# Design review of a nanobody against a Pirellulaceae phosphoesterase

The starting design was a 122-residue nanobody (VHH) that sat across a helix and neighbouring strands and loops of a phosphoesterase from Pirellulaceae. All structures and outcomes here were computed, and none was measured experimentally.

Target sequence: MQVGIVSDTHGQSAFAQAAAYVLESFSVEQVLHCGDIGSTGIVEIFSKWPTHYVFGNTDDAREVLREAIEASGGFCYGTMADFELDGRRIGITHGDDAALLTRMIRSHEYALVCSGHTHQKLARQDGPTLVLNPGALFRATQHTVAIVDLQTMQHEIVGV

Starting nanobody: QVQLQESGGGSVQAGGSLKLSCAASGRLDSRYGMGWFRQAPGQDREFVATILSERTRQYADSVKGRFTISRDNAKNTGYLQMNSLKPEDTAVYYCAAIRRSRDPRLGDADYWGQGTQVTVSS

Here is the predicted structure of the unmutated complex.
């Protein structure tokens, strides 16, 4: 399964739509959103995929966002996600709680730990865990998304 | 409205296996996953597992690698396969219907079964 990974959209629909076209070109099957969603318009843009959301530190209208995520058929985990997808254990937290992010990474219990918050792309291996920040779709030197193949754990960070 | 009915509880020795079933009286719409919770005497109800979609599952750390959740959509029935059972798995097990927009780890479910007893002896 190919998954698309995005973060820090901050309600910027034009950049989010451009990211959605990139994800379509990689034939992604599901999307992970690492927080700072910003608006229900973002939820609508990613509604064409099963999309997994966490909240970031700037997501204030959480009940409105939760309702939109439900209506879109998406998944809402609050501030921390921990689930199996295609046999891979995935952790997601926005990254504003640095202690939580560190504990998830250092547990070595995840195949993939995704975060955002810093608006800086990052990919590194920490033991068995791929640690990934897809970058941001708002206020970054380059707007980026990530693609991960859950069968191989190969990744790519791609410009929007 | 949806009614949930558990079956398959019982007594087993440590190391044994049980399979729980949860039949829904009506079809749950696509907003709902199916899950399992358990409550031991004098303890709070705790999350065990949920199946959010055919490919998306969650497990409590205490049951990972031992329990497997599944669902047969044609039969409108969820299952919990429990292997390598331990005495600390002794509890009343509740089936639940949980919206995908909610965190099952917080016990936030819309529909609950009546519960089925699982007893694991040493």

Numbering is sequential along each chain and follows no antibody scheme. The binder's CDR2 lay along the target's Asp82 to Asp86 segment and against Phe75 and Tyr77. CDR1 and CDR3 met the helix at target Glu70, while framework residues Asp61 and Lys64 formed salt bridges with target Arg89 and Asp82, respectively. Each design was made from and compared with the reference, meaning the best design so far.

## L52M + R57Y

L52M + R57Y ranked far worse than the starting design. In CDR2, Leu52 had rested on target Phe75 and Tyr77, and Arg57 had shared a backbone hydrogen bond with target Glu84. The variant could not be placed reliably, and neither mutation could be singled out.

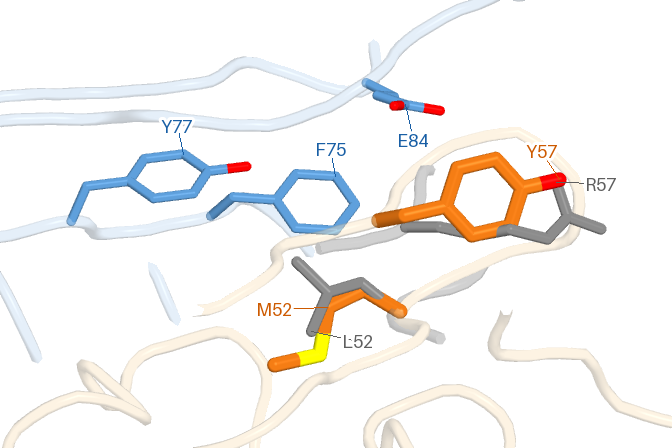
L52M + R57Y near target Phe75, Tyr77 and Glu84, with old side chains gray, new ones orange and target residues blue. Each close-up shows one of several predicted models, with close polar atoms joined by dashes; some don't hold up in repeat predictions, and the text doesn't count them.

## R99H + D103T

The CDR3 pair R99H + D103T was predicted to be very harmful. Arg99 had formed a salt bridge with target Glu70, which a mostly neutral histidine would struggle to replace. Asp103 had no stable target contact, but with the variant's placement uncertain, either mutation could have contributed.

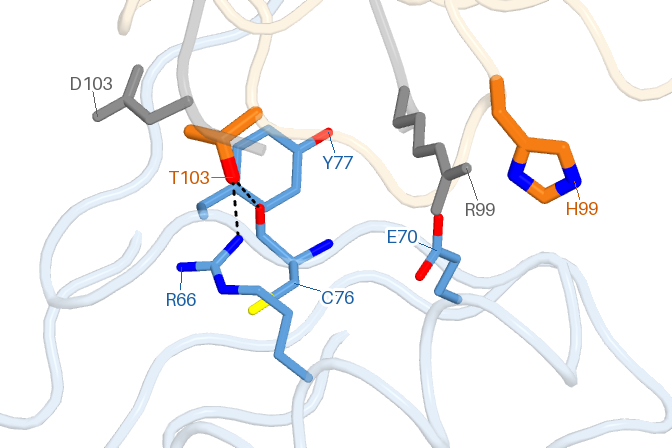
R99H + D103T with target Arg66, Glu70, Cys76 and Tyr77.

## S101H

S101H ranked far lower than the reference. Ser101 in CDR3 had nestled against target Glu70 and hydrogen-bonded to it, while its backbone bonded to target Arg66. No dependable binding mode emerged, possibly because a histidine ring was too large to sit so near the helix.

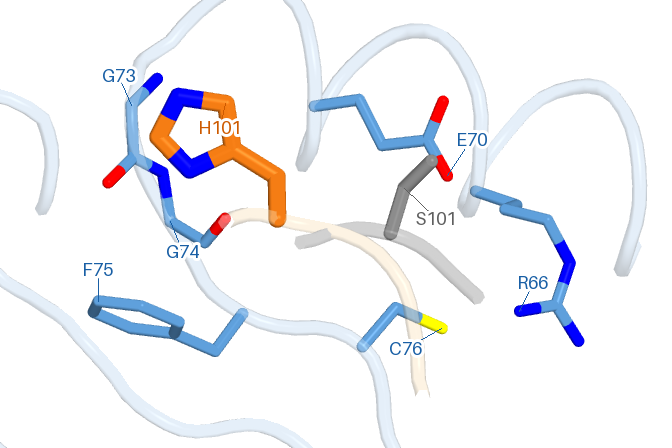
S101H among target Arg66, Glu70, Phe75 and Cys76.

## R99T

R99T was expected to reduce affinity. The arginine's salt bridge to target Glu70 gave way to a glancing contact from the short, neutral threonine, suggesting that reach and positive charge mattered at this CDR3 position.

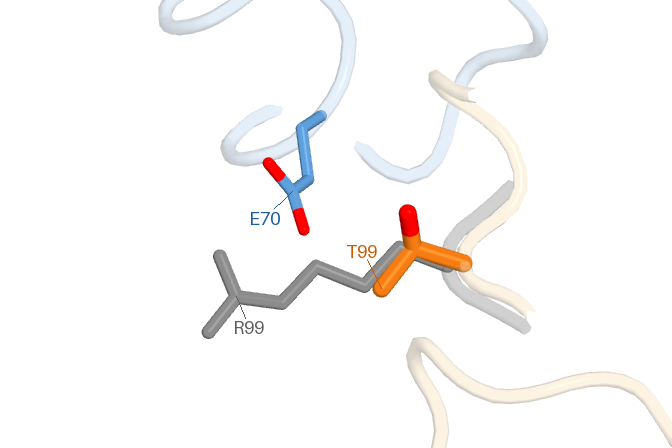
R99T beside target Glu70.

## R31N

In CDR1, R31N ranked worse. Asparagine still lay against target Glu70 but lacked the arginine's salt bridge, and binder Ser101 lost its hydrogen bond to the same glutamate. Removing the charge appeared to loosen the surrounding polar network.

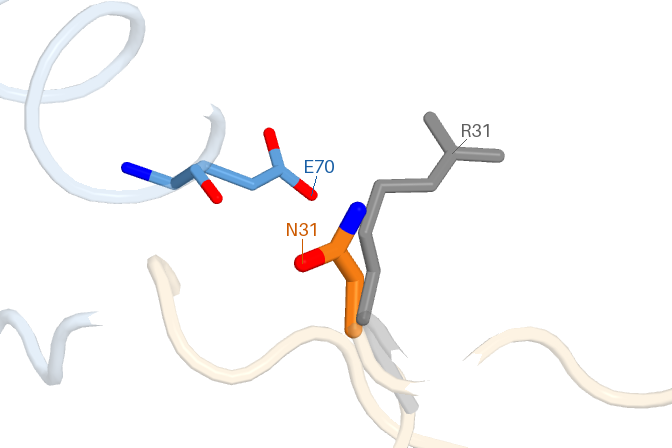
R31N beside target Glu70.

## L52Y + D103S

L52Y + D103S ranked much lower and had no trustworthy placement. Tyrosine may have crowded target Phe75 and Tyr77, where leucine had fitted, but its effect could not be separated from the loss of binder Asp103.

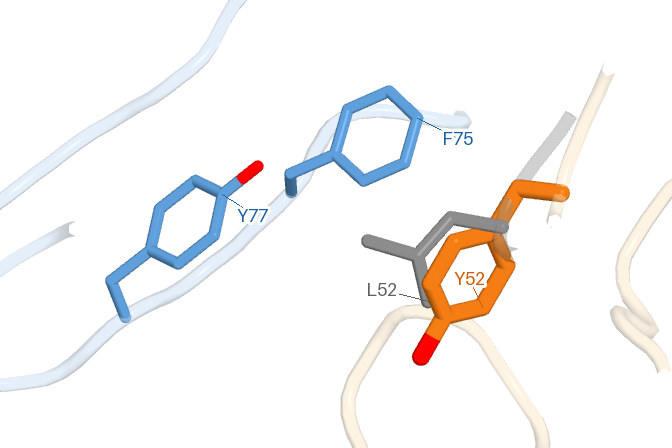
L52Y with target Phe75 and Tyr77.

## D103I

On its own, D103I was predicted to be very harmful, leaving the binding mode unresolved. Contacts did not explain this, since Asp103 had made no lasting contact with the target. The aspartate may have supported the shape of CDR3, and its loss could also have hurt the earlier pairs that replaced it.

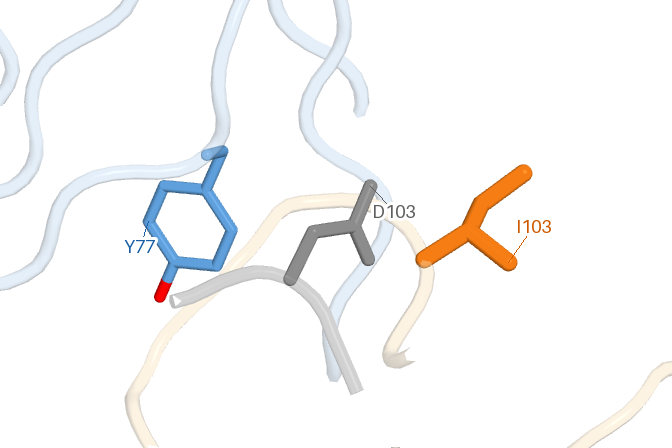
D103I laid onto the earlier design's pose, with target Tyr77.

## R55V + R57K

A large reduction in affinity was expected from R55V + R57K. Arg55 in CDR2 had touched target Met1, formed salt bridges with Glu29 and Asp86, and paired its backbone with Asp86, as Arg57 did with target Glu84. Valine removed a charge whereas lysine kept one, but the complex was too uncertain to apportion the effect.

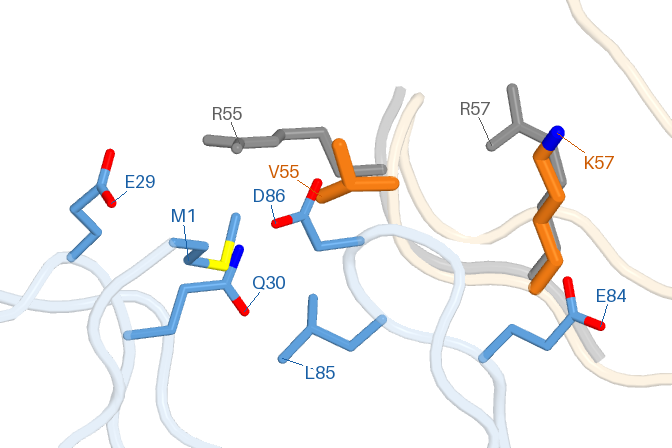
R55V + R57K with target Met1, Glu29, Glu84 and Asp86.

## T56S + D103K

T56S + D103K ranked far worse, with no reliable fit to the target. Serine removed a methyl group from CDR2's Thr56, which had leaned on target Phe83, and lysine reversed the charge at binder position 103. Given the D103I result, losing the aspartate might have been enough.

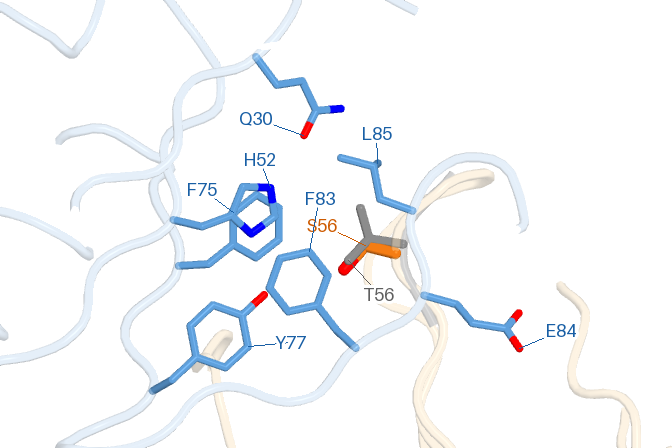
T56S laid onto the earlier design's pose, with target His52, Phe75, Tyr77 and Phe83.

## R55Y

R55Y ranked lower. Tyrosine preserved the contact with target Met1 and the backbone hydrogen bond with Asp86, but gave up the salt bridges to Glu29 and Asp86. This acidic patch seemed to favor a positive charge over bulk alone.

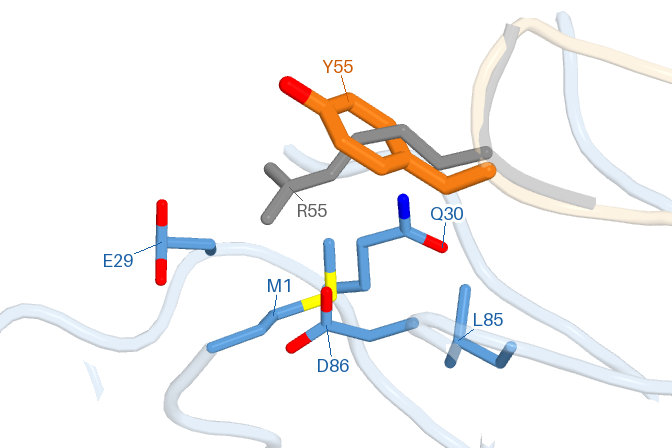
R55Y with target Met1, Glu29 and Asp86.

## R100K

R100K ranked better and became the reference. Arg100 in CDR3 had lain against target Phe75 and hydrogen-bonded to the backbone of Gly73. Lysine kept the Phe75 contact and exchanged the Gly73 bond for a backbone-to-backbone bond with target Cys76. Its slimmer tip may have let the main chains pair without sacrificing charge.

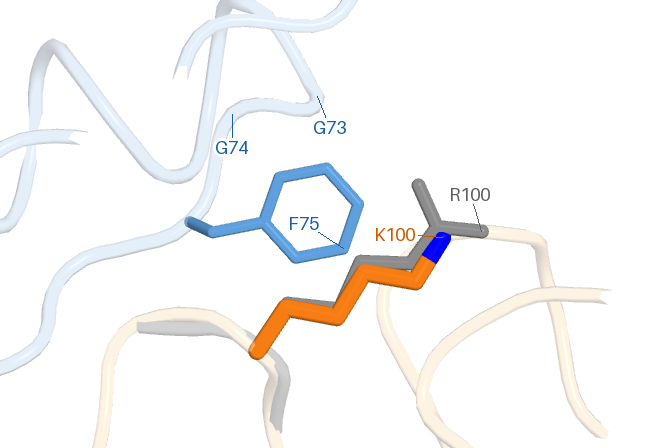
R100K with target Gly73, Gly74 and Phe75.

## R55N + R102L

Added to the R100K reference, R55N + R102L was predicted to be very harmful. Asn55 hydrogen-bonded to target Gln30 in place of the arginine's contacts with Met1, Glu29 and Asp86. In CDR3, Arg102 had formed a salt bridge with target Glu63 despite the like charge of nearby Arg66, whereas leucine only grazed Arg66 and Cys76.

Binder Arg99 also lost its packing against target Glu70, and Lys100 its backbone bond with target Cys76, so the disruption extended beyond the mutated sites.

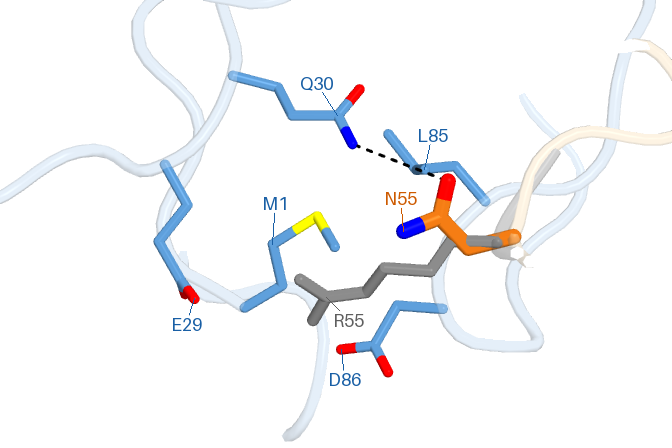
R55N with target Met1, Glu29, Gln30 and Asp86.

## L52R

L52R ranked far lower, and the nanobody's position became uncertain. Target Phe75 and Tyr77 had offered Leu52 a largely nonpolar surface, where burying a long, charged side chain was probably costly.

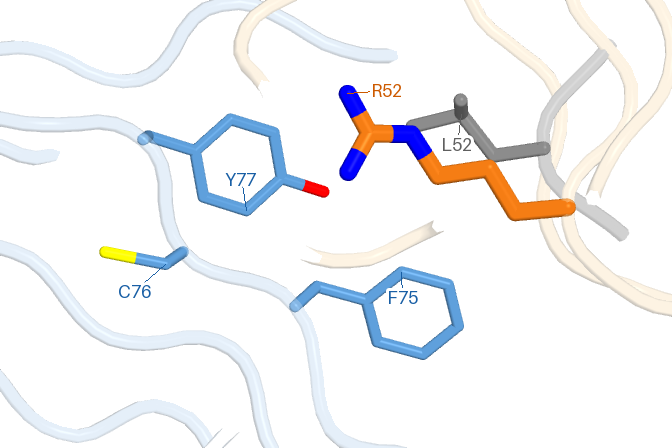
L52R with target Phe75, Cys76 and Tyr77.

## T56A

T56A was expected to reduce affinity sharply and gave no convincing complex. Alanine lacked the hydroxyl and methyl branches of the threonine that had met target Phe83. As a lone mutation, it suggested that filling this space mattered.

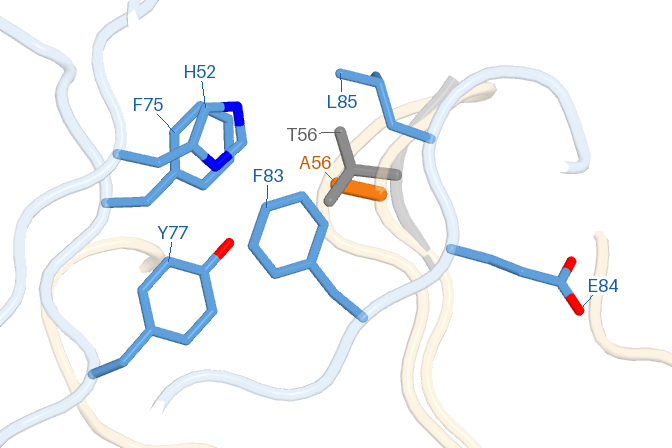
T56A laid onto the earlier design's pose, with target His52, Phe75, Tyr77 and Phe83.

## R31K + S53D

R31K + S53D was predicted to be helpful, and both mutations joined R100K in the reference. Lys31 retained the packing and salt bridge with target Glu70. In CDR2, Asp53 settled against target Phe75, which serine had only brushed. Binder Thr56 gained contact with target His52, while Arg55 lost its salt bridge to target Asp86. A closer CDR2 fit was a plausible cause, though neither mutation was tested alone.

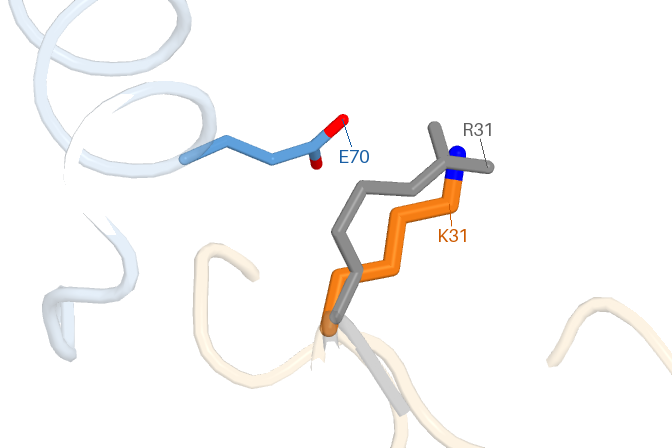
R31K beside target Glu70.

## L106G

L106G ranked higher and was carried forward. Neither leucine nor glycine made persistent target contact at this CDR3 position, but binder Asp103 gained a salt bridge with target Arg66, a backbone hydrogen bond with Cys76 and packing against Tyr77. Glycine's small size and flexibility may have let the loop settle onto the target, outweighing the loss of Lys31's salt bridge to target Glu70.

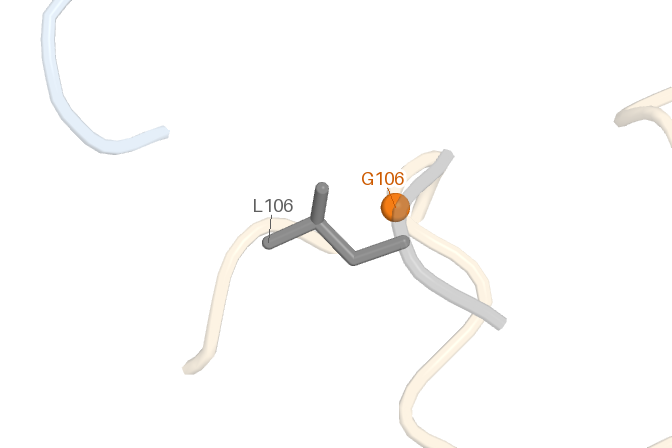
L106G, with no target residue close enough to be drawn.

## Y59I + S101L

Against the updated reference, Y59I + S101L ranked much worse and could not be positioned with confidence. Tyr59 in CDR2 had rested on target Glu84, and Ser101 had hydrogen-bonded to target Arg66 and Glu70. Crowding and a lost hydroxyl at position 101 would agree with S101H, although Y59I might also have contributed.

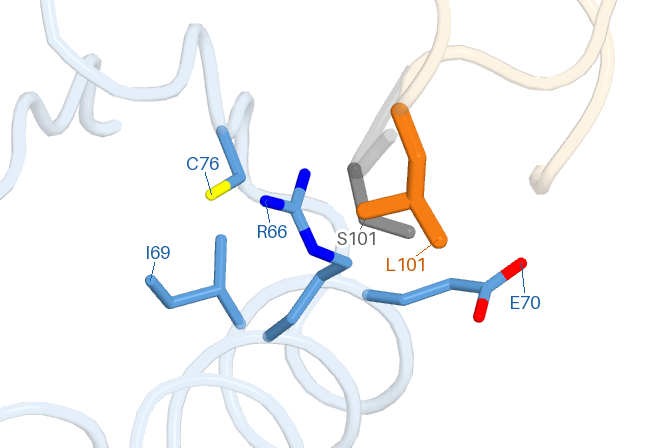
S101L with target Arg66, Ile69, Glu70 and Cys76.

## T56Y

T56Y was predicted to be very harmful, with no well-defined binding mode. Thr56 had fitted against target His52 and Phe83, where a tyrosine ring probably lacked room. Together with T56A, this pointed to a narrow size preference.

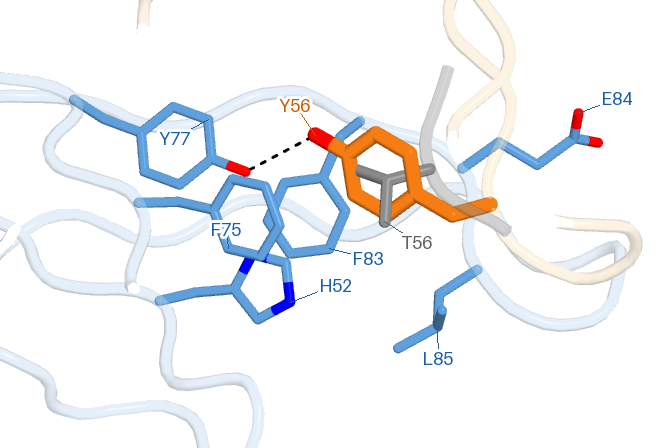
T56Y with target His52, Phe75, Tyr77 and Phe83.

## R31K + S53D + R100K + L106G

The best design overall carried R31K + S53D + R100K + L106G. It ranked far better than the start, and its interface was predicted with confidence.

Final nanobody: QVQLQESGGGSVQAGGSLKLSCAASGRLDSKYGMGWFRQAPGQDREFVATILDERTRQYADSVKGRFTISRDNAKNTGYLQMNSLKPEDTAVYYCAAIRKSRDPRGGDADYWGQGTQVTVSS

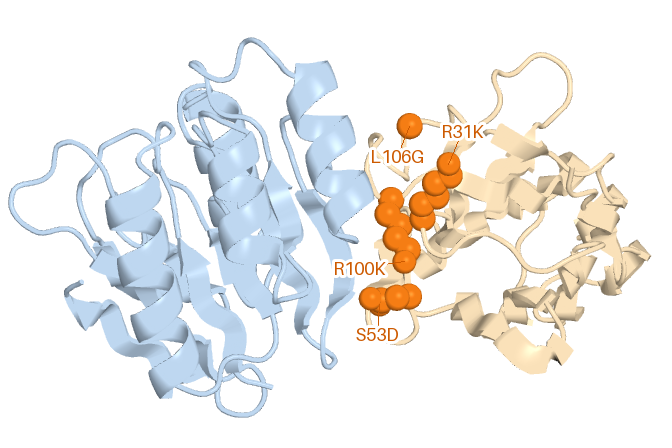
The whole final complex, with the target pale blue, the binder pale orange and side chains that differ from the start as orange spheres.

## What the predictions favored

In CDR2, the predictions favored closely fitted side chains on the target's aromatic surface: an aliphatic Leu52 on Phe75 and Tyr77, and a compact, branched Thr56 against His52 and Phe83. A positive Arg55 suited the acidic edge at target Glu29, and the backbone of binder Arg57 paired with target Glu84. Binder Asp53 met target Phe75, but was favored only in combination with Lys31.

Around target Glu70, they favored positive side chains at binder positions 31 and 99 and a small, hydrogen-bonding Ser101. The rest of CDR3 ranked best with Lys100 and Asp103 bonding to the backbone of target Cys76, Arg102 and Asp103 complementing target Glu63 and Arg66, and glycine at position 106, which apparently acted through loop shape.

The predictions argued against neutralizing binder positions 31, 55 or 99, putting arginine at 52, enlarging Ser101, and either shrinking or enlarging Thr56. Replacing Asp103 was also disfavored even before it had a stable target contact, so a lack of contacts did not make a loop residue safe to change.